# Nanobody design against the Rhodopirellula Doc toxin

The target was the Death on curing protein (Doc toxin) from Rhodopirellula.

Target sequence: MKIQLSKAAANDIHEIETYTLSNFGTSQTLDFLGKLEDALTLISTQSAMGTLRPEFDPPNHQFRYQAILRSFIVVYEEHEESLLVAQIIHGSRNLLSELLRESGDETE

Starting nanobody, numbered sequentially along the chain: EVQLQESGGGLVQAGGSLRLSCAASGSISSYSKMGWYRQAPGKQREVVAVITGGGVLIYVDSVKGRFTISRDNAKNTVYLQMNSLKPEDTAVYYCNVRSFLTIPYDEWGKGTLVTVSS

The predicted pose of the binder on its target:
Amino acid sequence: MKIQLSKAAANDIHEIETYTLSNFGTSQTLDFLGKLEDALTLISTQSAMGTLRPEFDPPNHQFRYQAILRSFIVVYEEHEESLLVAQIIHGSRNLLSELLRESGDETE
Amino acid sequence: EVQLQESGGGLVQAGGSLRLSCAASGSISSYSKMGWYRQAPGKQREVVAVITGGGVLIYVDSVKGRFTISRDNAKNTVYLQMNSLKPEDTAVYYCNVRSFLTIPYDEWGKGTLVTVSS
């Protein structure tokens, strides 16, 4: 499935890159970026893995929410043959706990 | 489908300069992550410099202030300007172009040898 980034998501990644580089240095930034890309690739191959949260959606969208890397939430929507990443946000402790618990509840 | 070719390696005296180029055949995204890595004999491949899709420049500490990475999207080319070269910079230098967007790719060049003599 093709991955597309919104302008907001591209800016989110840029801010994460800048923050990580400034606070943790080169090695940790490159490691983190690799893990981020792998996580987005995984979502693109298993697009149903994220949780639907209609209470968070703006009008005319049905986003899925997937916790990644223990700290971030990927906000995305599946279109025909593409996956649009709308945002990558730093998750609150409560929201991350909710999303991780829900992803473990489904039977096959 | 994306193929990479490095050029600009060679023999140079310590304190000298070299400019590496990596030309991509095929279509690459302007948001692609591009980087230079190097491997000295008997050592693991290590990062030298990366320019992210968003334009953030990342360097390993040993080359900061001496090396500059840049890209020319019109030519599908990434460059590494290497100044104040030291013998410990001797290695095979590889370019990498990676994107997870649209049509994903993760491509490596065949490498170009840089030898820095004292």

All structures and binding effects described here were predicted by computation, not measured.

## Aromatic side chains in CDR1 and CDR3

The first variant changed Tyr31 to Phe in CDR1, where the tyrosine lay against target Leu5. With this substitution, the binder was predicted to bind less avidly than the starting design, which remained the reference. The variant could not be placed reliably on the target. Only a hydroxyl was removed, and the original contact did not explain why it mattered.

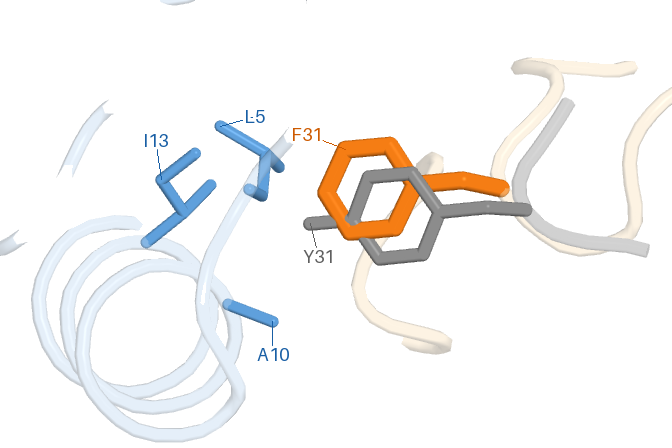
Tyr31 to Phe (old side chain gray, new one orange) beside target Leu5, Ala10 and Ile13 (blue). In every panel, a dashed line is a polar contact in that particular model; the description keeps to bonds found in a majority of the models.

Next came Phe100 to Leu in CDR3, replacing a ring that touched target Ile3, Glu37 and Leu40. This variant's predicted grip was looser than before, and its position was uncertain. Leucine is also hydrophobic, but probably filled the space less well than the broad ring.

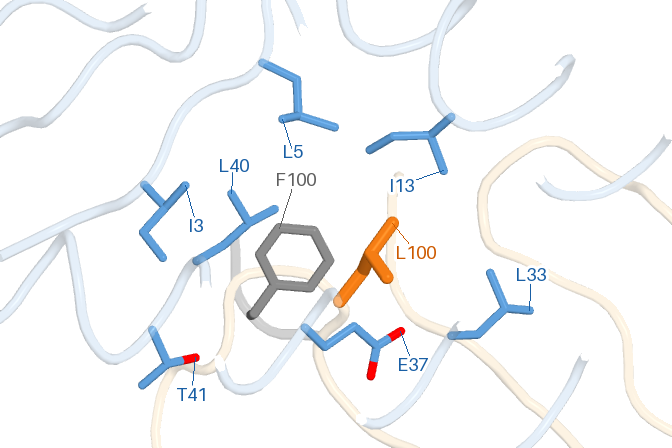
Phe100 to Leu, overlaid on the earlier pose, with target Ile3, Glu37 and Leu40.

## CDR2 and the target helices

Thr52 to Ile and Tyr59 to Phe in CDR2 were combined with Ile103 to Val in CDR3. Thr52 had hydrogen-bonded to target Glu17, Tyr59 had bonded through its backbone to target Thr26, and Ile103 had no consistent contact. In this binder, the set was predicted to reduce binding. No dependable pose emerged. Isoleucine cannot supply threonine's side-chain hydrogen bond, a plausible cause that was not tested alone.

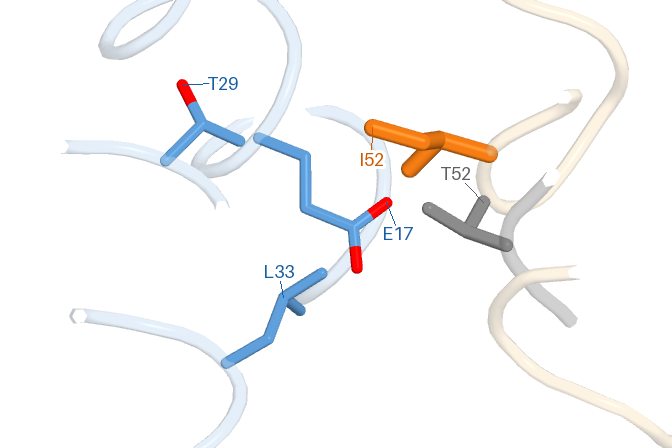
Thr52 to Ile near target Glu17, Thr29 and Leu33.

Another variant carried Val50 to Lys, Ile58 to Ser and Tyr59 to Glu, all in CDR2. Val50 had touched target Leu30, Ile58 had covered target Leu21, Thr26 and Leu30, and Tyr59 had made its backbone bond. The computed outcome was a loss of binding, with no well-defined complex. Charged and small polar residues were likely poor partners for this leucine-rich surface.

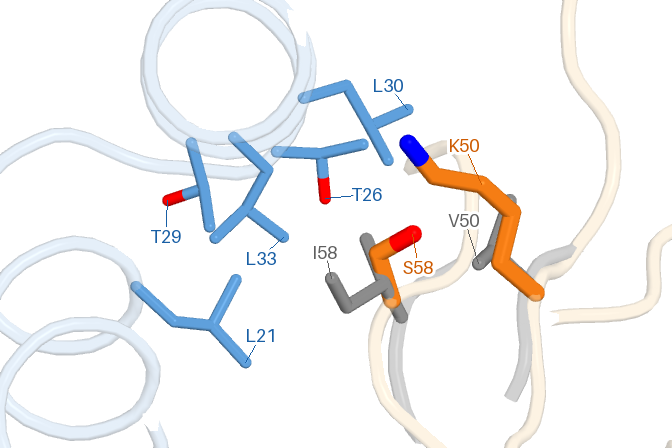
Ile58 to Ser and Val50 to Lys, overlaid on the earlier pose, with target Leu21, Thr26 and Leu30.

Lys33 to Arg (CDR1), Val56 to Leu (CDR2) and Leu101 to Ile (CDR3) followed. Lys33 had formed a salt bridge with target Glu37, Val56 had touched target His14, and Leu101 had rested against target Ile3 and Leu5. Relative to the reference, the trio seemed to strongly favor complex formation in the predictions, and it became the new reference.

Arg33 kept the salt bridge and also reached target Leu33, while Leu56 lay along target Glu17 and Leu21. Ile101 retained only Leu5, and binder Ile58 lost its contact with target Leu30. The longer side chains at 33 and 56 may have fitted the helices better, but no single substitution could be credited.

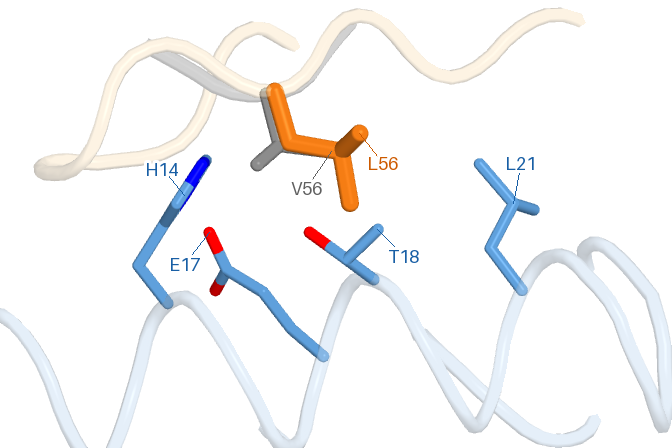
Val56 to Leu beside target His14, Glu17 and Leu21.

## The target's N-terminal strand and the surrounding loops

Thr102 to Asp changed a CDR3 residue that touched target Lys2 and shared a backbone-to-backbone hydrogen bond with target Ile3. For this binder, the substitution was predicted to help binding, and it was carried into the reference. Asp102 kept the backbone bond but lost the Lys2 contact. A negative charge near that lysine may have been favorable, although no salt bridge appeared and the contacts alone did not explain the gain.

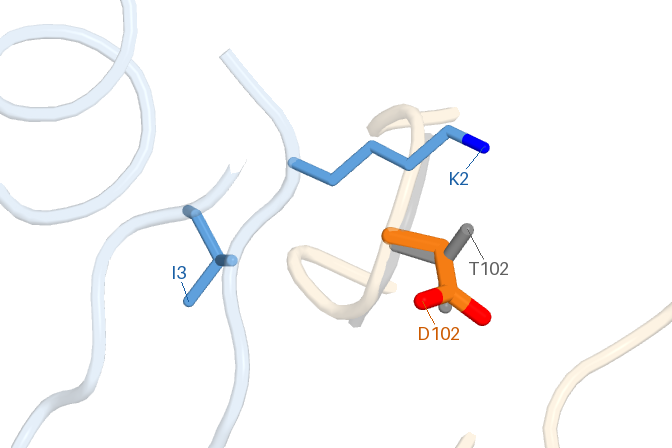
Thr102 to Asp beside target Lys2 and Ile3.

The next variant combined Arg33 to Asn, Val50 to Leu and Ile58 to Lys. Arg33 had engaged target Leu33 and Glu37, Val50 had touched target Leu30, and Ile58 had met target Leu21, Thr26 and Thr29. With these substitutions, the binder was expected to bind far less avidly. Its placement was unresolved. Asparagine could not replace the salt bridge, and lysine brought charge to a largely nonpolar patch, so either could have contributed.

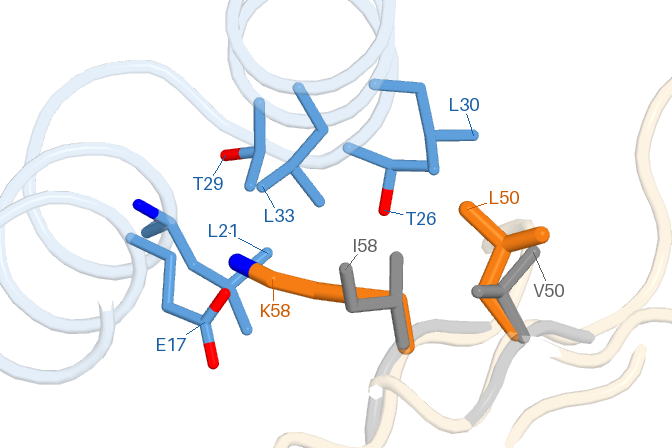
Ile58 to Lys and Val50 to Leu, overlaid on the earlier pose, with target Leu21, Thr26 and Leu30.

Leu56 to Lys was paired with Asp102 to Gln and Pro104 to Leu in CDR3. Leu56 had lain along target Glu17 and Leu21, Asp102 had bonded to the target's Ile3 backbone, and Pro104 had only grazed target Thr41. The variant's modelled grip was much looser than before, and no trustworthy pose was found. Losing leucine's nonpolar contact, aspartate's charge or proline's rigidity could each have played a part.

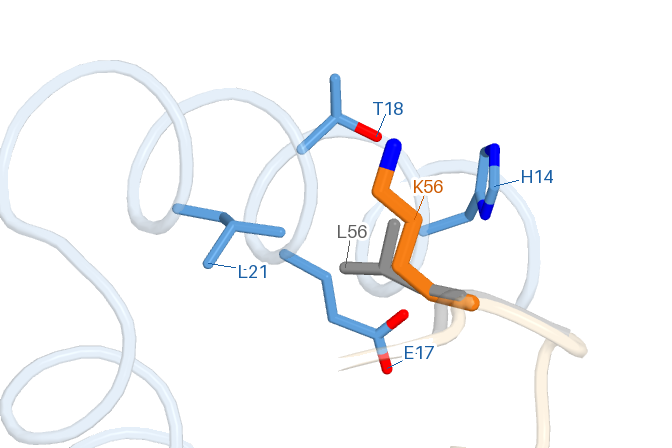
Leu56 to Lys near target Glu17, Thr18 and Leu21.

## Polar contacts at Glu17, Glu37 and the backbone

Leu56 to Asn and Tyr59 to Phe came with Arg98 to Ser in CDR3. Leu56 and Tyr59 had held their contacts on the target helices. Arg98 had formed salt bridges with target Glu37 and Asp38 and a hydrogen bond to the backbone of target Gly34. In this binder, the combination was predicted to reduce binding sharply.

Asn56 hydrogen-bonded to target Glu17 and Thr18 but lost Leu21, and Phe59 kept the backbone bond to target Thr26. Ser98 made no lasting contact, and binder Arg33 no longer touched target Leu33. The new hydrogen bonds probably could not make up for the missing salt bridges and packing.

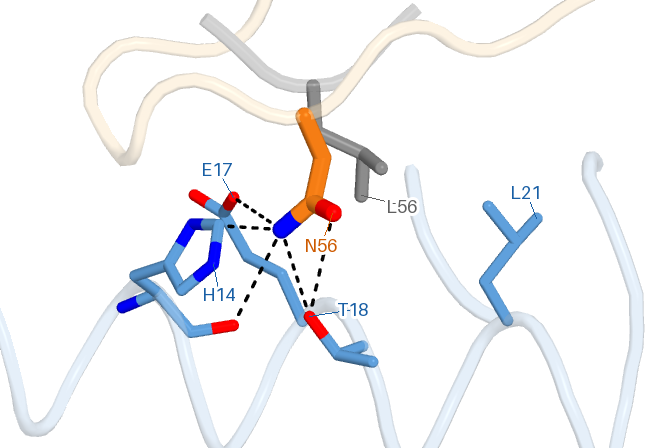
Leu56 to Asn beside target Glu17, Thr18 and Leu21.

Arg33 to Tyr, Val50 to Leu and Asp102 to Tyr replaced the partners of target Leu33 and Glu37, of Leu30, and of the Ile3 backbone, respectively. The predicted outcome was a loss of binding. Tyr33 still touched target Leu33 but exchanged the salt bridge for a hydrogen bond to target Glu17. Leu50 only brushed the target's Leu30 and Leu33, and Tyr102 kept the backbone bond. Binder Phe100 also lost touch with target Ile3 and Leu5, suggesting a poorer fit beyond the substituted sites.

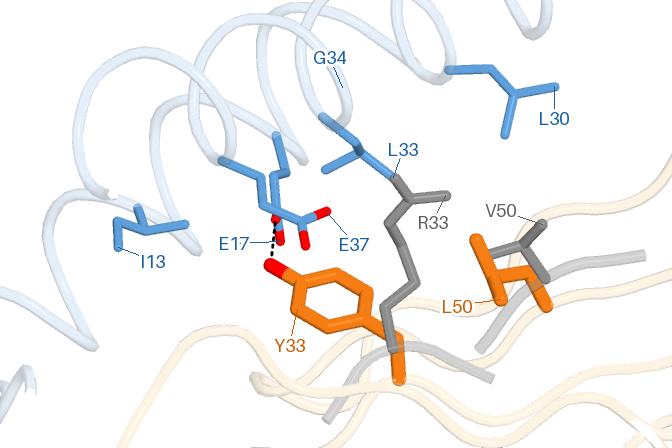
Arg33 to Tyr and Val50 to Leu with target Glu17, Leu30, Leu33 and Glu37.

Val50 to Leu was also tried with Tyr59 to Arg and Asp102 to Asn. The old residues had contacted target Leu30, Thr26 and Ile3, respectively. Relative to the reference, this set seemed to disfavor the modelled complex. Each contact survived, as backbone bonds often do when a side chain changes, but binder Ile58 lost target Leu21. That loss or the removal of aspartate's charge may have mattered.

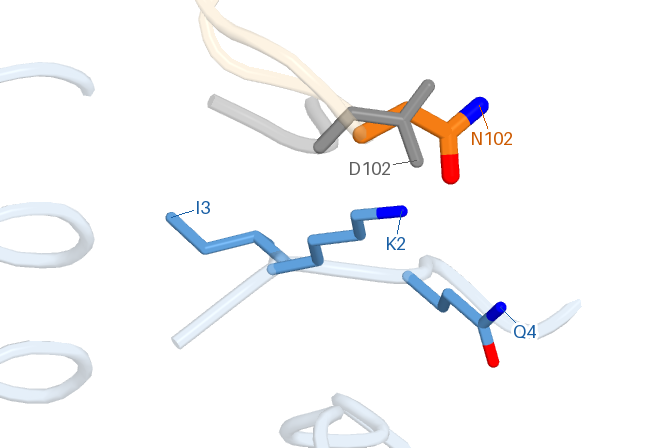
Asp102 to Asn beside target Lys2, Ile3 and Gln4.

Thr52 to Lys was tested alone, replacing the residue that nestled against target Glu17 and hydrogen-bonded to it. For this binder, it was predicted to hinder binding severely, and the complex had no reliable arrangement. Although lysine complements glutamate in charge, it was probably too long for a site suited to a compact hydrogen-bond donor.

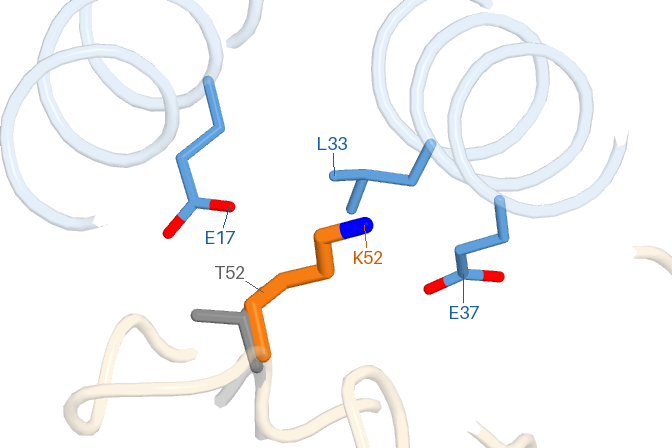
Thr52 to Lys, overlaid on the earlier pose, with target Glu17, Leu33 and Glu37.

A further variant joined Arg33 to Ser, Thr52 to Ser and Asp102 to Tyr. These positions had supplied a salt bridge to target Glu37 and hydrogen bonds to target Glu17 and Ile3. With this set, the binder was predicted to bind much less avidly, and its position was unclear. Serine kept a hydroxyl at 52, but the two shorter side chains likely sacrificed packing as well as the salt bridge.

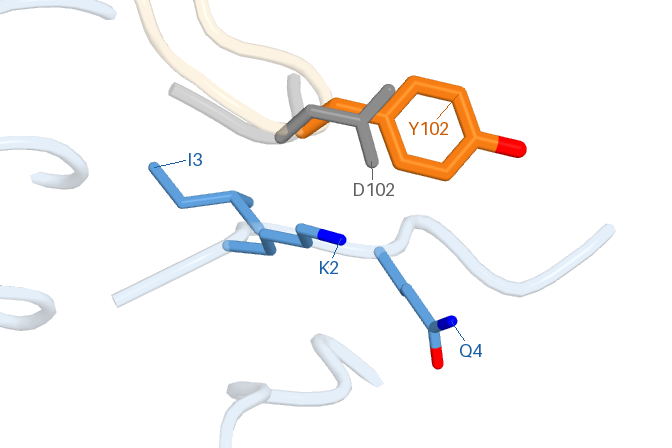
Asp102 to Tyr near target Lys2, Ile3 and Gln4.

## The hydrophobic site between strand and helix

Leu56 to Tyr, Phe100 to Thr and Asp102 to Leu were made together. Leu56 had met target Glu17 and Leu21, Phe100 had sat among target Ile3, Leu5, Glu37 and Leu40, and Asp102 had paired with the strand. The variant's expected grip was far looser than before, with no settled pose. Threonine probably underfilled the ring's site, in keeping with the earlier leucine result, though the other substitutions may have added to the loss.

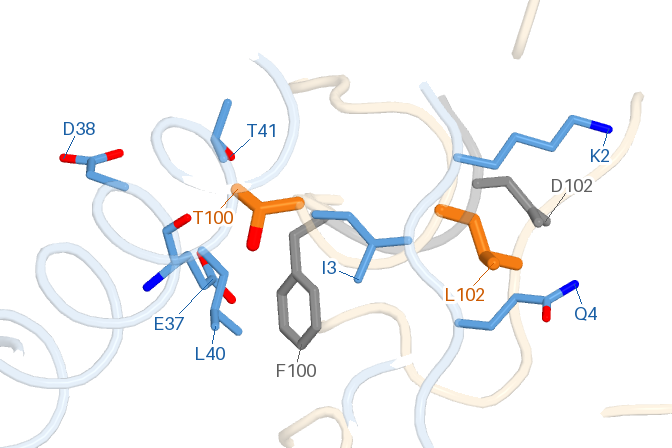
Phe100 to Thr and Asp102 to Leu with target Ile3, Glu37 and Leu40.

Phe100 to Tyr, on its own, added a hydroxyl to the ring at that same site. In this binder, it was predicted to reduce binding. Tyr100 kept target Leu5, Glu37 and Leu40 and reached Ile13, but lost Ile3, which binder Pro104 now touched. Binder Tyr31 lost target Leu5. The hydroxyl may have shifted the ring within its mostly nonpolar surroundings.

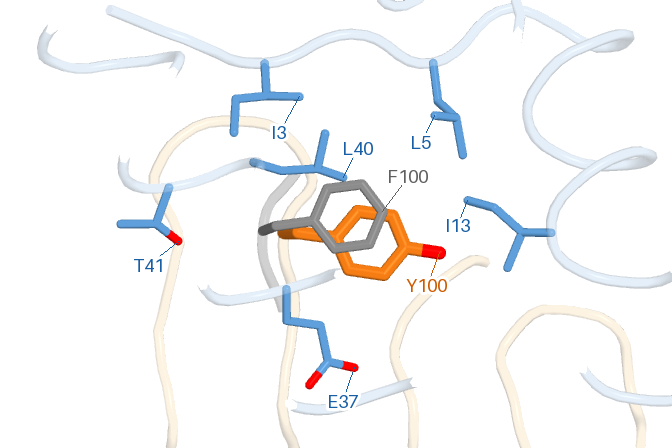
Phe100 to Tyr among target Ile3, Leu5, Ile13 and Leu40.

## Close packing along the helices

Val50 to Ala, Thr52 to Val and Leu56 to Ile altered the CDR2 residues facing target Leu30, Glu17 and Leu21. The computed outcome was a large loss of binding, and the binder could not be positioned with any certainty. Modest changes may have added up: alanine offered less surface, valine lacked the hydroxyl, and isoleucine branched closer to the backbone.

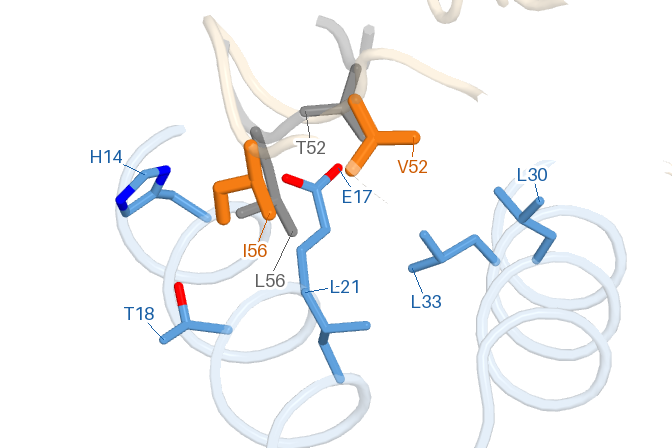
Leu56 to Ile and Thr52 to Val near target Glu17, Leu21 and Leu30.

Gly54 to Glu and Leu57 to Ile in CDR2 accompanied Asp102 to Thr. Gly54 had made glancing contact with target His14 and Glu17, as had Leu57 with target Leu21, while Asp102 had held the backbone bond. Relative to the reference, these substitutions seemed to strongly disfavor the predicted complex, leaving no clear pose. Glutamate at 54 might have crowded the helix or repelled Glu17, and the earlier gain from Asp102 was presumably undone.

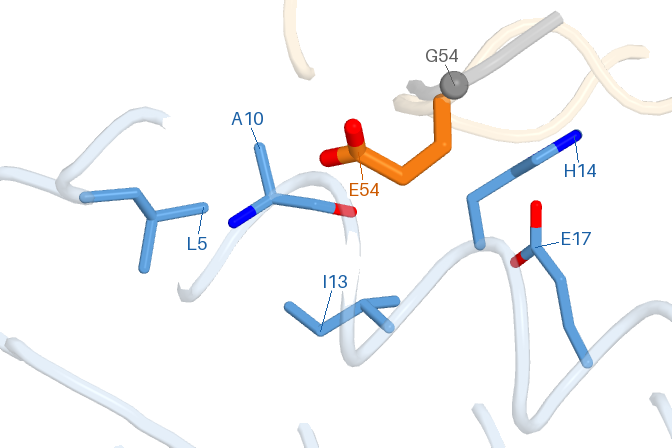
Gly54 to Glu near target His14 and Glu17.

Arg33 to Lys, Val50 to Asn and Ile101 to Met replaced the residues contacting target Leu33 and Glu37, Leu30, and Leu5, respectively. For this binder, they were predicted to hinder binding greatly, and no convincing placement resulted. Lysine had supported the salt bridge in the starting design, so a polar asparagine against Leu30 was a likely contributor, though it was not isolated.

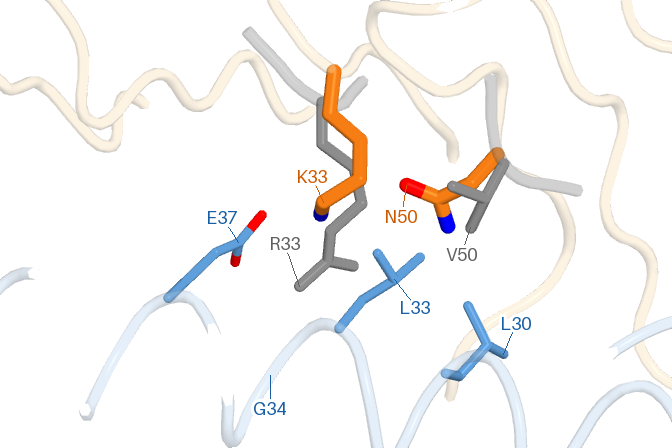
Arg33 to Lys and Val50 to Asn with target Leu30, Leu33 and Glu37.

## The whole interface

The best design carried Lys33 to Arg, Val56 to Leu, Leu101 to Ile and Thr102 to Asp. It was predicted to bind far better than the starting nanobody, through a confidently modelled interface.

Final sequence: EVQLQESGGGLVQAGGSLRLSCAASGSISSYSRMGWYRQAPGKQREVVAVITGGGLLIYVDSVKGRFTISRDNAKNTVYLQMNSLKPEDTAVYYCNVRSFIDIPYDEWGKGTLVTVSS

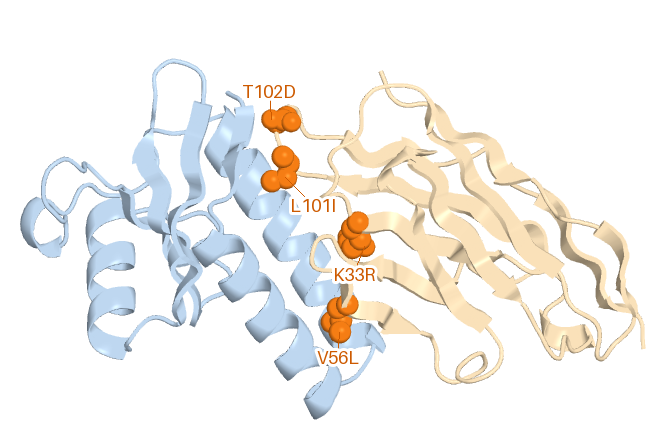
The final complex, with the target pale blue, the binder pale orange and side chains that differ from the start as orange spheres.

The predictions favored positive charge facing target Glu37 and Asp38, supplied by binder Arg33 and Arg98. They also favored nonpolar cover for the target's leucines: binder Val47 in the framework and Val50 on Leu30, Leu56 and Ile58 on Leu21, and Tyr31 and Ile101 on Leu5. Much of this evidence came from combined substitutions, and Val47 was never varied.

Single substitutions gave firmer guidance on the binder's side chains. The predictions preferred Phe100 to leucine or tyrosine, Tyr31 to phenylalanine, and the compact, hydrogen-bonding Thr52 to lysine. Positions 59 and 102 bonded through their backbones, yet side-chain identity still mattered at 102, where aspartate was favored.

The changes to avoid, as predicted, were those that removed the salt bridges, put polar or charged groups against the leucines, altered the ring at 100, or added bulk at 52 and possibly 54 beside target Glu17.